The target is a DUF72 domain-containing protein from an unclassified Caedibacter.

Target sequence: MTNNVYIGCSGWSYQEWKGKFYPLNLSSNHYFDFYTSQFNTIEVNSTFYHYPSLKTVKNWYQKAPSNLKFTFKANQMITHTLKFYEAQEWVKRTYELSTILKEKMGCFLFQLPPSFTFTSQNLEHILTHLNPFFKNVIEFRHPSWWDPEVFKACKLANITICNTIGMRMPEIIIPHQTDLYVRFHGNSTYEANYDDAALLEWSQRIKELNAKEIWIYFNNTRLGHAPYNALNLRRHLNSF

Starting binder: MTFEEFVEELERAESPEEIAKALVKFGPKSEGEDALEVVLNQIAEDEELAEKIIKELKKYDDPNAKLAIAILERILE

Co-folded model of the target and the binder:
Amino acid sequence: MTNNVYIGCSGWSYQEWKGKFYPLNLSSNHYFDFYTSQFNTIEVNSTFYHYPSLKTVKNWYQKAPSNLKFTFKANQMITHTLKFYEAQEWVKRTYELSTILKEKMGCFLFQLPPSFTFTSQNLEHILTHLNPFFKNVIEFRHPSWWDPEVFKACKLANITICNTIGMRMPEIIIPHQTDLYVRFHGNSTYEANYDDAALLEWSQRIKELNAKEIWIYFNNTRLGHAPYNALNLRRHLNSF
Amino acid sequence: MTFEEFVEELERAESPEEIAKALVKFGPKSEGEDALEVVLNQIAEDEELAEKIIKELKKYDDPNAKLAIAILERILE
């Protein structure tokens, strides 16, 4: 179970977590060490804004415990500017992060904007850009993508569709996927707190899926809820 | 500039300079300041990027730049 279950947060560098998840006097240069002592995965979101330098990624690799997995959010150029039209060079550059992170490489998350709706052409552009060797995850932000044609095509291409909880997306578990990827967004201000009953229910639904790998990230990062929600879900999953 | 316009500008930014320019254009509102802080926390995952953005922001004599610098420096404390 623990070898195939990865639960954490969307980022770690939250000053608001001081006096909550982080000790009150913890300096920011110790946030990463503290976070990685508590979690086995991290969803890096700064990469959306800027590709990290080689120095930065090497530092992450060196500081991370041997069991940590890094999931990287793809740069906005791929998903928001180009929307998978002639984005091959950017996708290739994204995959090169795996050469540095090696055994610590998790998933590549490609989150698309709400304006990007399902068409056969848009789906084809996604499918032709992604190399099935890597752990690719797509997060759609328009309800039109919740369609059996999309589910079938992504499964055939070895692409995991993210279960987006919040952001006005359907909160069903997408069927027939080998791996499970879930992002808990809370509400539009990232403030929602998932209570114990909700997380227990989620843990039961997750266990019944028998997914090969499970990747869960709490993006409700305001007010310090995300890391506590992640720990509570992990506790429920481990109690089975 | 509305928060939605800010998000759109930020999503098109290709460099620390363009990110700084978007931050200068965005004026704080109560809920907008909270969302701004989330974005700046995400940026701060990459200390090298955050330092470059602070350097670019310092080129502006502007209250929005000073606010963004203050938030980033607090996060990096």

All structures and effects on binding here are a model's predictions, not measurements.

## Mutant 1: D46L/E48T

D46L/E48T ranked far worse than the starting binder, and no reliable complex was predicted. Binder Glu48, in helix 4, had hydrogen-bonded to target Ser53 and Thr56, while loop residue Asp46 only grazed the target. The shorter threonine may not have reached those hydroxyls, though either swap could have been responsible.

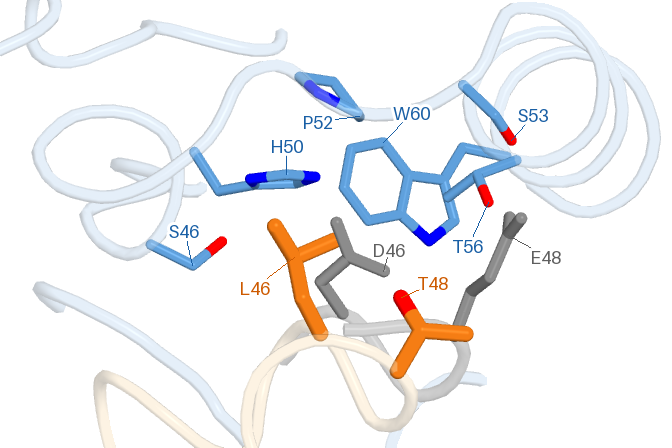
D46L/E48T near target Ser53, Thr56 and Trp60, with old side chains gray, new ones orange and target residues blue. Throughout, dashed lines are the polar contacts of just the one model drawn; some don't hold up in repeat predictions, and the text doesn't count them.

## Mutant 2: E11V/A44L

Computed binding fell sharply with E11V/A44L. In binder helix 1, Glu11 had rested against target Phe48 and His80. Valine kept His80 and gained a backbone hydrogen bond to target Gln76, but lost Phe48, suggesting that side-chain length mattered. Binder position 44 only brushed target Ser13 as either residue.

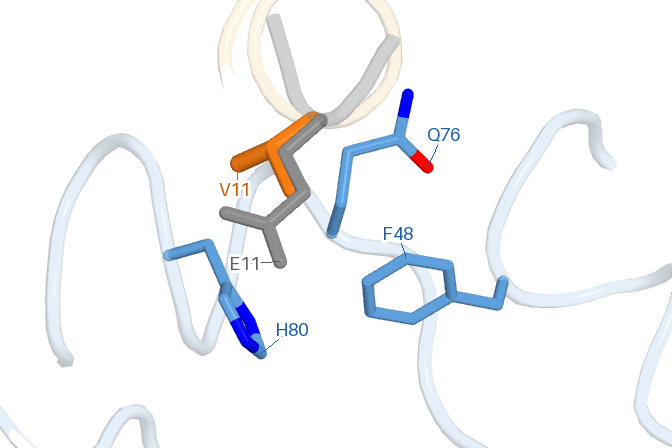
E11V with target Phe48, Gln76 and His80.

## Mutant 3: E45R/E48K

E45R/E48K ranked much worse, leaving no trustworthy binding mode. Binder Glu45, in helix 3, had lain against target Trp12 and Val44, hydrogen-bonding to the Asn45 and Ser46 backbone and the Ser46 hydroxyl. Both swaps put positive charges where carboxylates had accepted hydrogen bonds, probably a poor match for these donors.

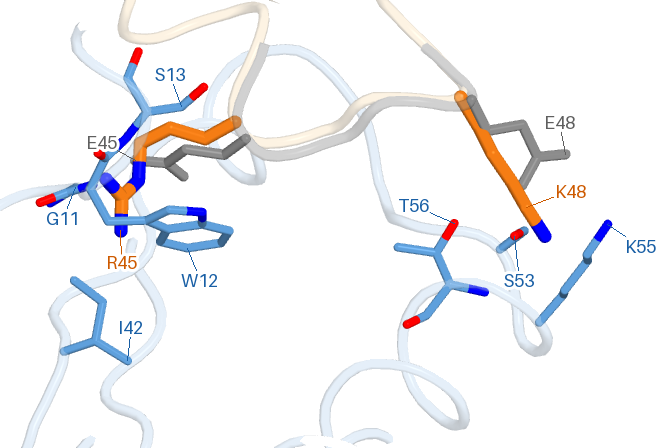
E45R/E48K laid onto the earlier design's pose, near target Trp12, Lys55 and Thr56.

## Mutant 4: V7E/D34S

V7E/D34S ranked better and became the parent sequence. Asp34, in binder helix 3, had formed a salt bridge with target Arg222 but also sat near the negatively charged target Glu191. Neutral serine hydrogen-bonded to both. Position 7 made no persistent contact before or after, and neither swap can be credited alone.

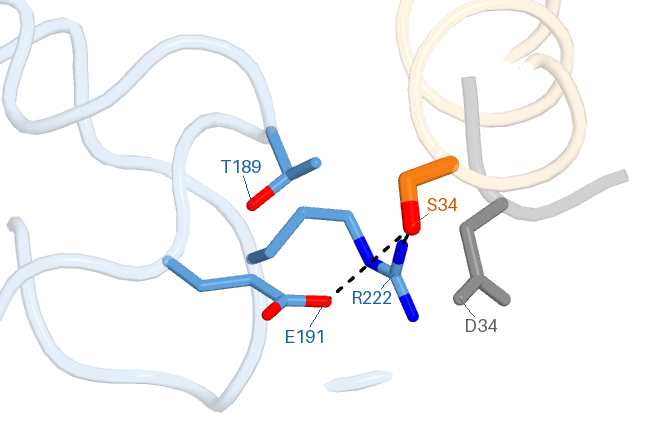
D34S with target Glu191 and Arg222.

## Mutant 5: E45L/E77V

With E45L/E77V, computed binding dropped far below that of the parent sequence. Binder Leu45 still touched target Trp12 and Val44, but its side chain could not hydrogen-bond to Asn45 or Ser46. At the binder's C-terminus, Val77 lost the backbone hydrogen bonds that Glu77 had made to target Ser28. This pair alone could not show which loss mattered.

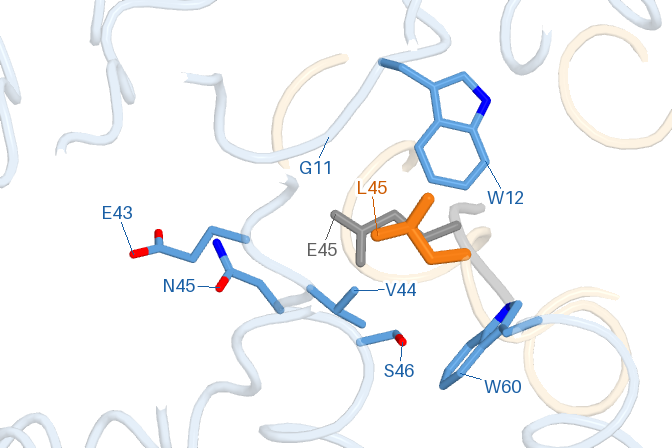
E45L with target Trp12, Val44, Asn45 and Ser46.

## Mutant 6: V39L/L49E

V39L/L49E ranked far worse, and the model could not place it with confidence. Binder Val39 had leaned on target Tyr49, and binder Leu49 on the neighboring His50. A carboxylate may have suited these rings less than a hydrophobic group did, or the larger Leu39 may have crowded them.

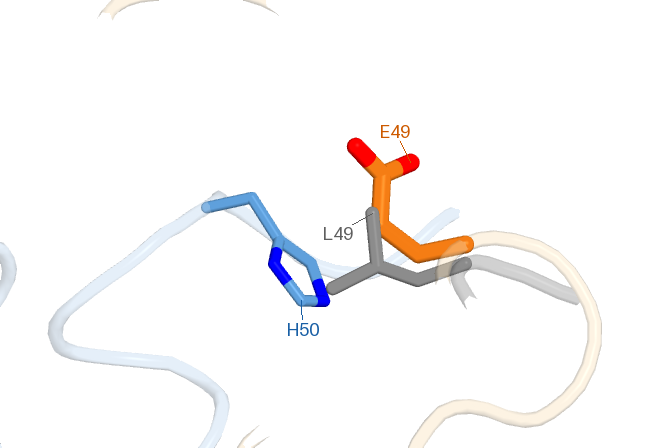
L49E beside target His50.

## Mutant 7: Q42H/D46E

Computed binding went down steeply for Q42H/D46E, with no dependable complex. Gln42, in binder helix 3, had contacted target Asn45 and hydrogen-bonded to Tyr49. A rigid imidazole might have fitted that spot poorly, although lengthening the binder's Asp46 could also have contributed.

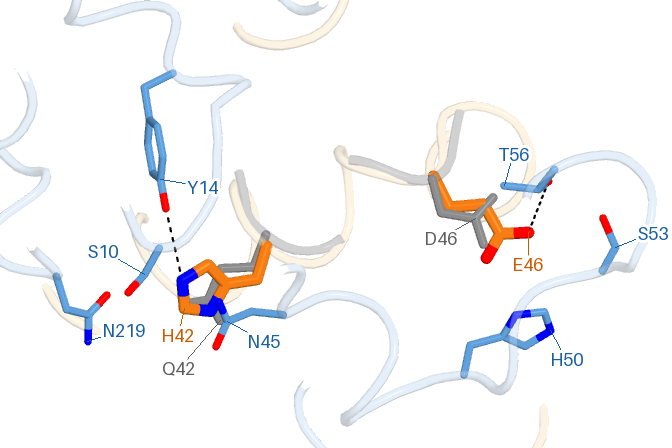
Q42H/D46E near target Tyr14, Asn45, His50 and Thr56.

## Mutant 8: N41S/K52E

N41S/K52E raised computed binding and was carried forward as the parent sequence. In binder helix 3, Ser41 preserved Asn41's contact with target Tyr14 and added a hydrogen bond to the target's Ser13 backbone, plausibly because a short hydroxyl side chain fitted close to the main chain. Binder Glu52 skimmed target His50, where lysine had made no lasting contact, so it too may have helped.

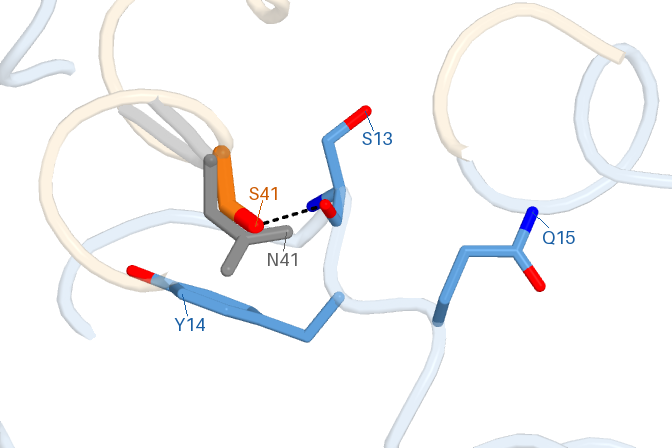
N41S with target Ser13, Tyr14 and Gln15.

## Mutant 9: I43H/I75W

The I43H/I75W mutant ranked far worse and had no convincing docked structure. Binder Ile43 had touched target Tyr49, while Ile75, in helix 5, had lain against target Gln15 and made a backbone hydrogen bond to Ser28. Either new ring may have been awkward to accommodate.

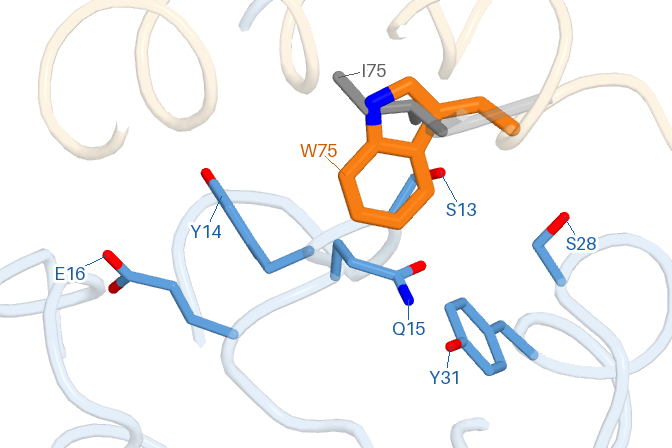
I75W near target Ser13, Gln15 and Ser28.

## Mutant 10: Q42M/P63E

Q42M/P63E lowered computed binding. Binder Met42 reached target Tyr14, Ser46 and Tyr49 in addition to Asn45, glutamine's only partner in this parent sequence. Elsewhere, binder Val38 lost target Tyr190 and binder Ile43 lost Tyr49, while position 63 stayed off the interface. With gains and losses mixed, the contacts did not clearly explain the decline.

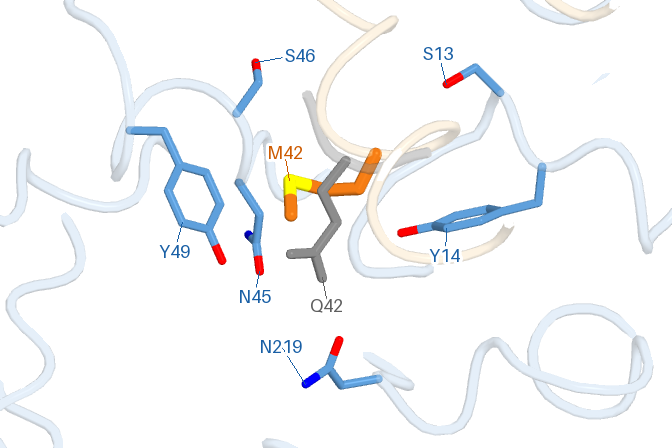
Q42M with target Tyr14, Asn45, Ser46 and Tyr49.

## Mutant 11: E14T/E45L

E14T/E45L ranked about level with the parent sequence, which was retained. Binder Thr14 loosened the loop's contact with target Met77. Leu45 again gave up glutamate's hydrogen bonds, but nestled against target Gly11, Trp12 and Val44, and binder Phe3 and Val39 picked up target Tyr190. Hydrophobic contact may have compensated. This cast suspicion on E77V in mutant 5, although the parent sequences differed.

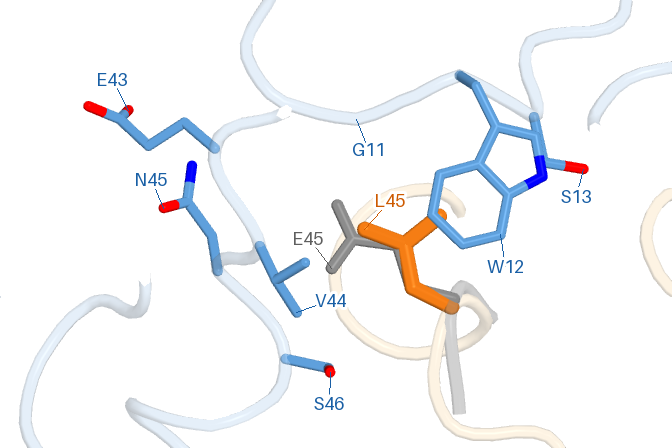
E45L with target Gly11, Trp12 and Val44.

## Mutant 12: A13V/Q42R

A13V/Q42R ranked much worse, with its placement left uncertain. The backbone of binder Ala13 had hydrogen-bonded to target Gln76, and a branched valine might have disturbed that loop. Alternatively, the long, charged Arg42 may have fitted badly beside target Asn45.

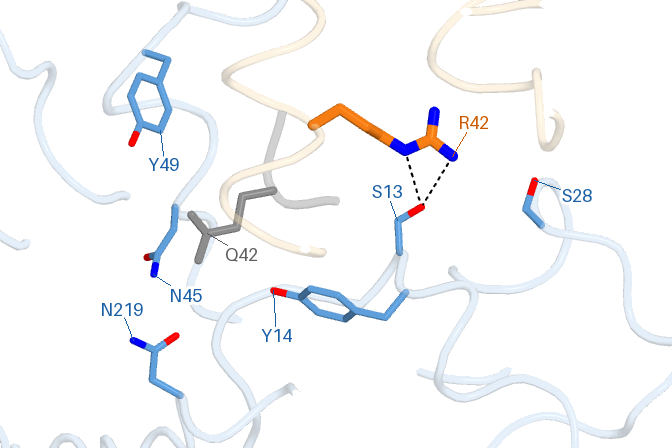
Q42R near target Tyr14, Asn45 and Tyr49.

## Mutant 13: A13S/I75N

Computed binding hardly moved with A13S/I75N, and the swaps were not kept. Binder Ser13 preserved the backbone bond to target Gln76. Binder Asn75 exchanged isoleucine's contacts with target Gln15 and Ser28 for a hydrogen bond to target Ser13, while binder Arg74 took over the backbone bond to Ser28. Both sites apparently tolerated modest polar residues.

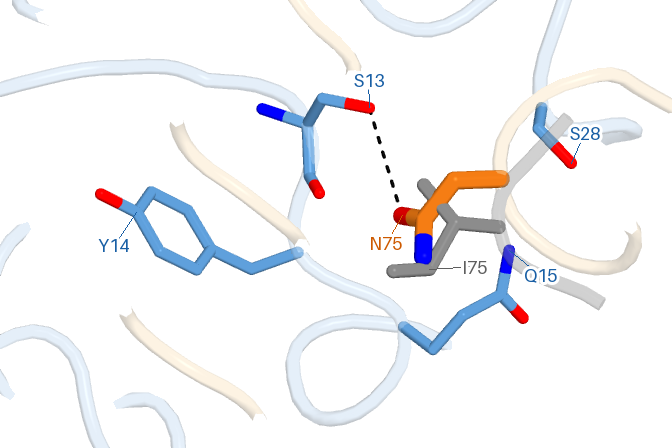
I75N with target Ser13, Gln15 and Ser28.

## Mutant 14: P16E/S34D

P16E/S34D made little difference to the ranking, so the parent sequence stood. In binder helix 2, Glu16 hydrogen-bonded to target His50, which proline had simply touched. Asp34 restored the salt bridge to target Arg222 in place of serine's hydrogen bond. Unless the swaps offset each other, either residue served at position 34, another reason not to credit D34S alone for mutant 4.

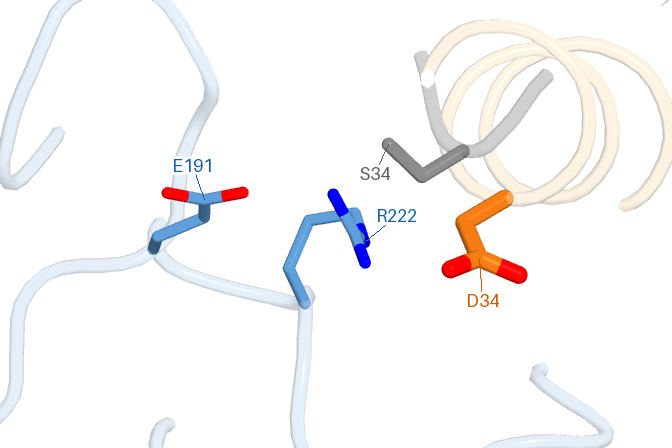
S34D with target Glu191 and Arg222.

## Mutant 15: Q42I/L49F

Computed binding went up with Q42I/L49F, making it the new parent sequence. Binder Ile42 extended glutamine's contact with target Asn45 to Tyr14, Ser46 and Tyr49. Binder Phe49 spanned target Tyr49 and His50, where leucine had reached only His50. Nonpolar side chains plausibly suited these aromatic rings. However, Met42 had touched the same residues in a mutant that ranked worse, so the gain may have come from isoleucine's shape, from Phe49 or from both.

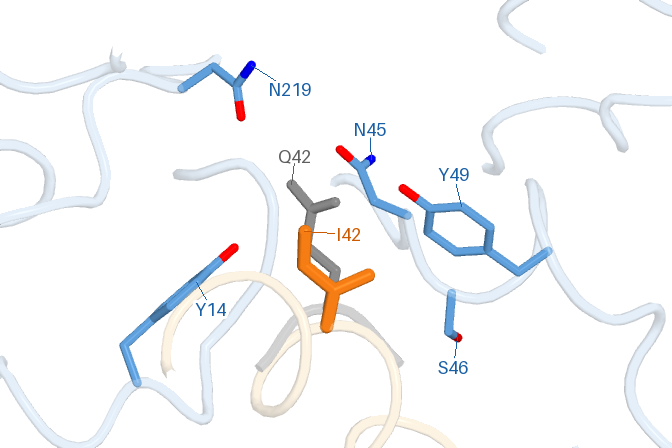
Q42I with target Tyr14, Asn45, Ser46 and Tyr49.

## Mutant 16: L10N/E11D

L10N/E11D ranked far worse. In binder helix 1, Asn10 made fuller contact with target Tyr49 than leucine had, but Asp11 lost target Phe48 and kept only His80. As with Val11, a shorter side chain seemed unable to span both rings, this time despite retaining the charge. Replacing a hydrophobic leucine may also have unsettled the helix.

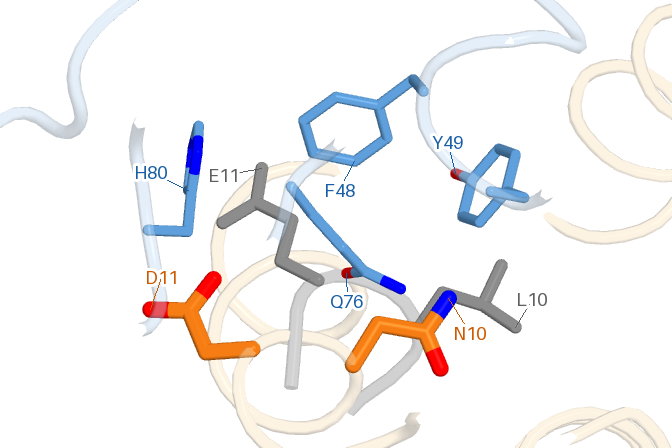
L10N/E11D with target Phe48, Tyr49 and His80.

## What the predictions favor

Mutant 15 was the best design overall. It carried V7E/D34S/N41S/Q42I/L49F/K52E and ranked far better than the start, with a confidently modelled interface.

Final binder: MTFEEFEEELERAESPEEIAKALVKFGPKSEGESALEVVLSIIAEDEEFAEEIIKELKKYDDPNAKLAIAILERILE

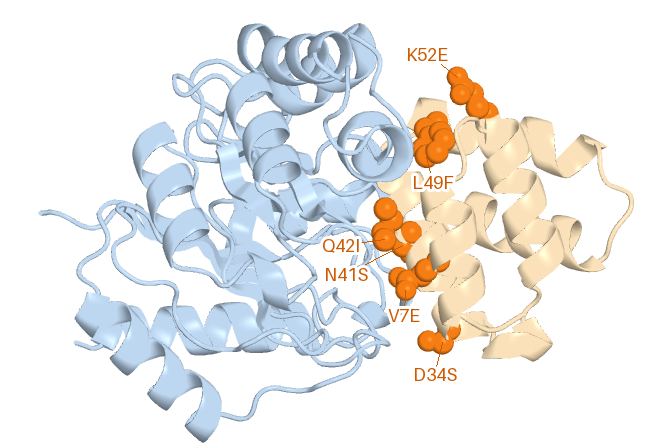
The final complex, with the target pale blue, the binder pale orange and side chains that differ from the start as orange spheres.

The predictions favor an interface centered on binder helix 3 and the start of helix 4. That means a small hydroxyl at position 41 for the target's Ser13 backbone, isoleucine at 42 between target Tyr14 and Tyr49, and phenylalanine at 49 against target Tyr49 and His50. Binder Glu45 hydrogen-bonds to target Asn45 and Ser46, though leucine was tolerated there in one background, and binder Glu48 engages target Ser53 and Thr56.

Around that center, the favored binder has long Glu11 across target Phe48 and His80, a small residue at 13 by target Gln76, and serine or aspartate at 34 for target Arg222. Binder Phe3 and Glu7 meet target Tyr190, and the backbone of binder Glu77 bonds to the target near Ser28 and Asn29.

The predictions argue against shortening binder position 11, replacing Glu48, or introducing arginine at 45, histidine or arginine at 42, glutamate at 49, tryptophan at 75 or valine at 77. Every swap came with a partner, so these preferences remain inferences about individual positions.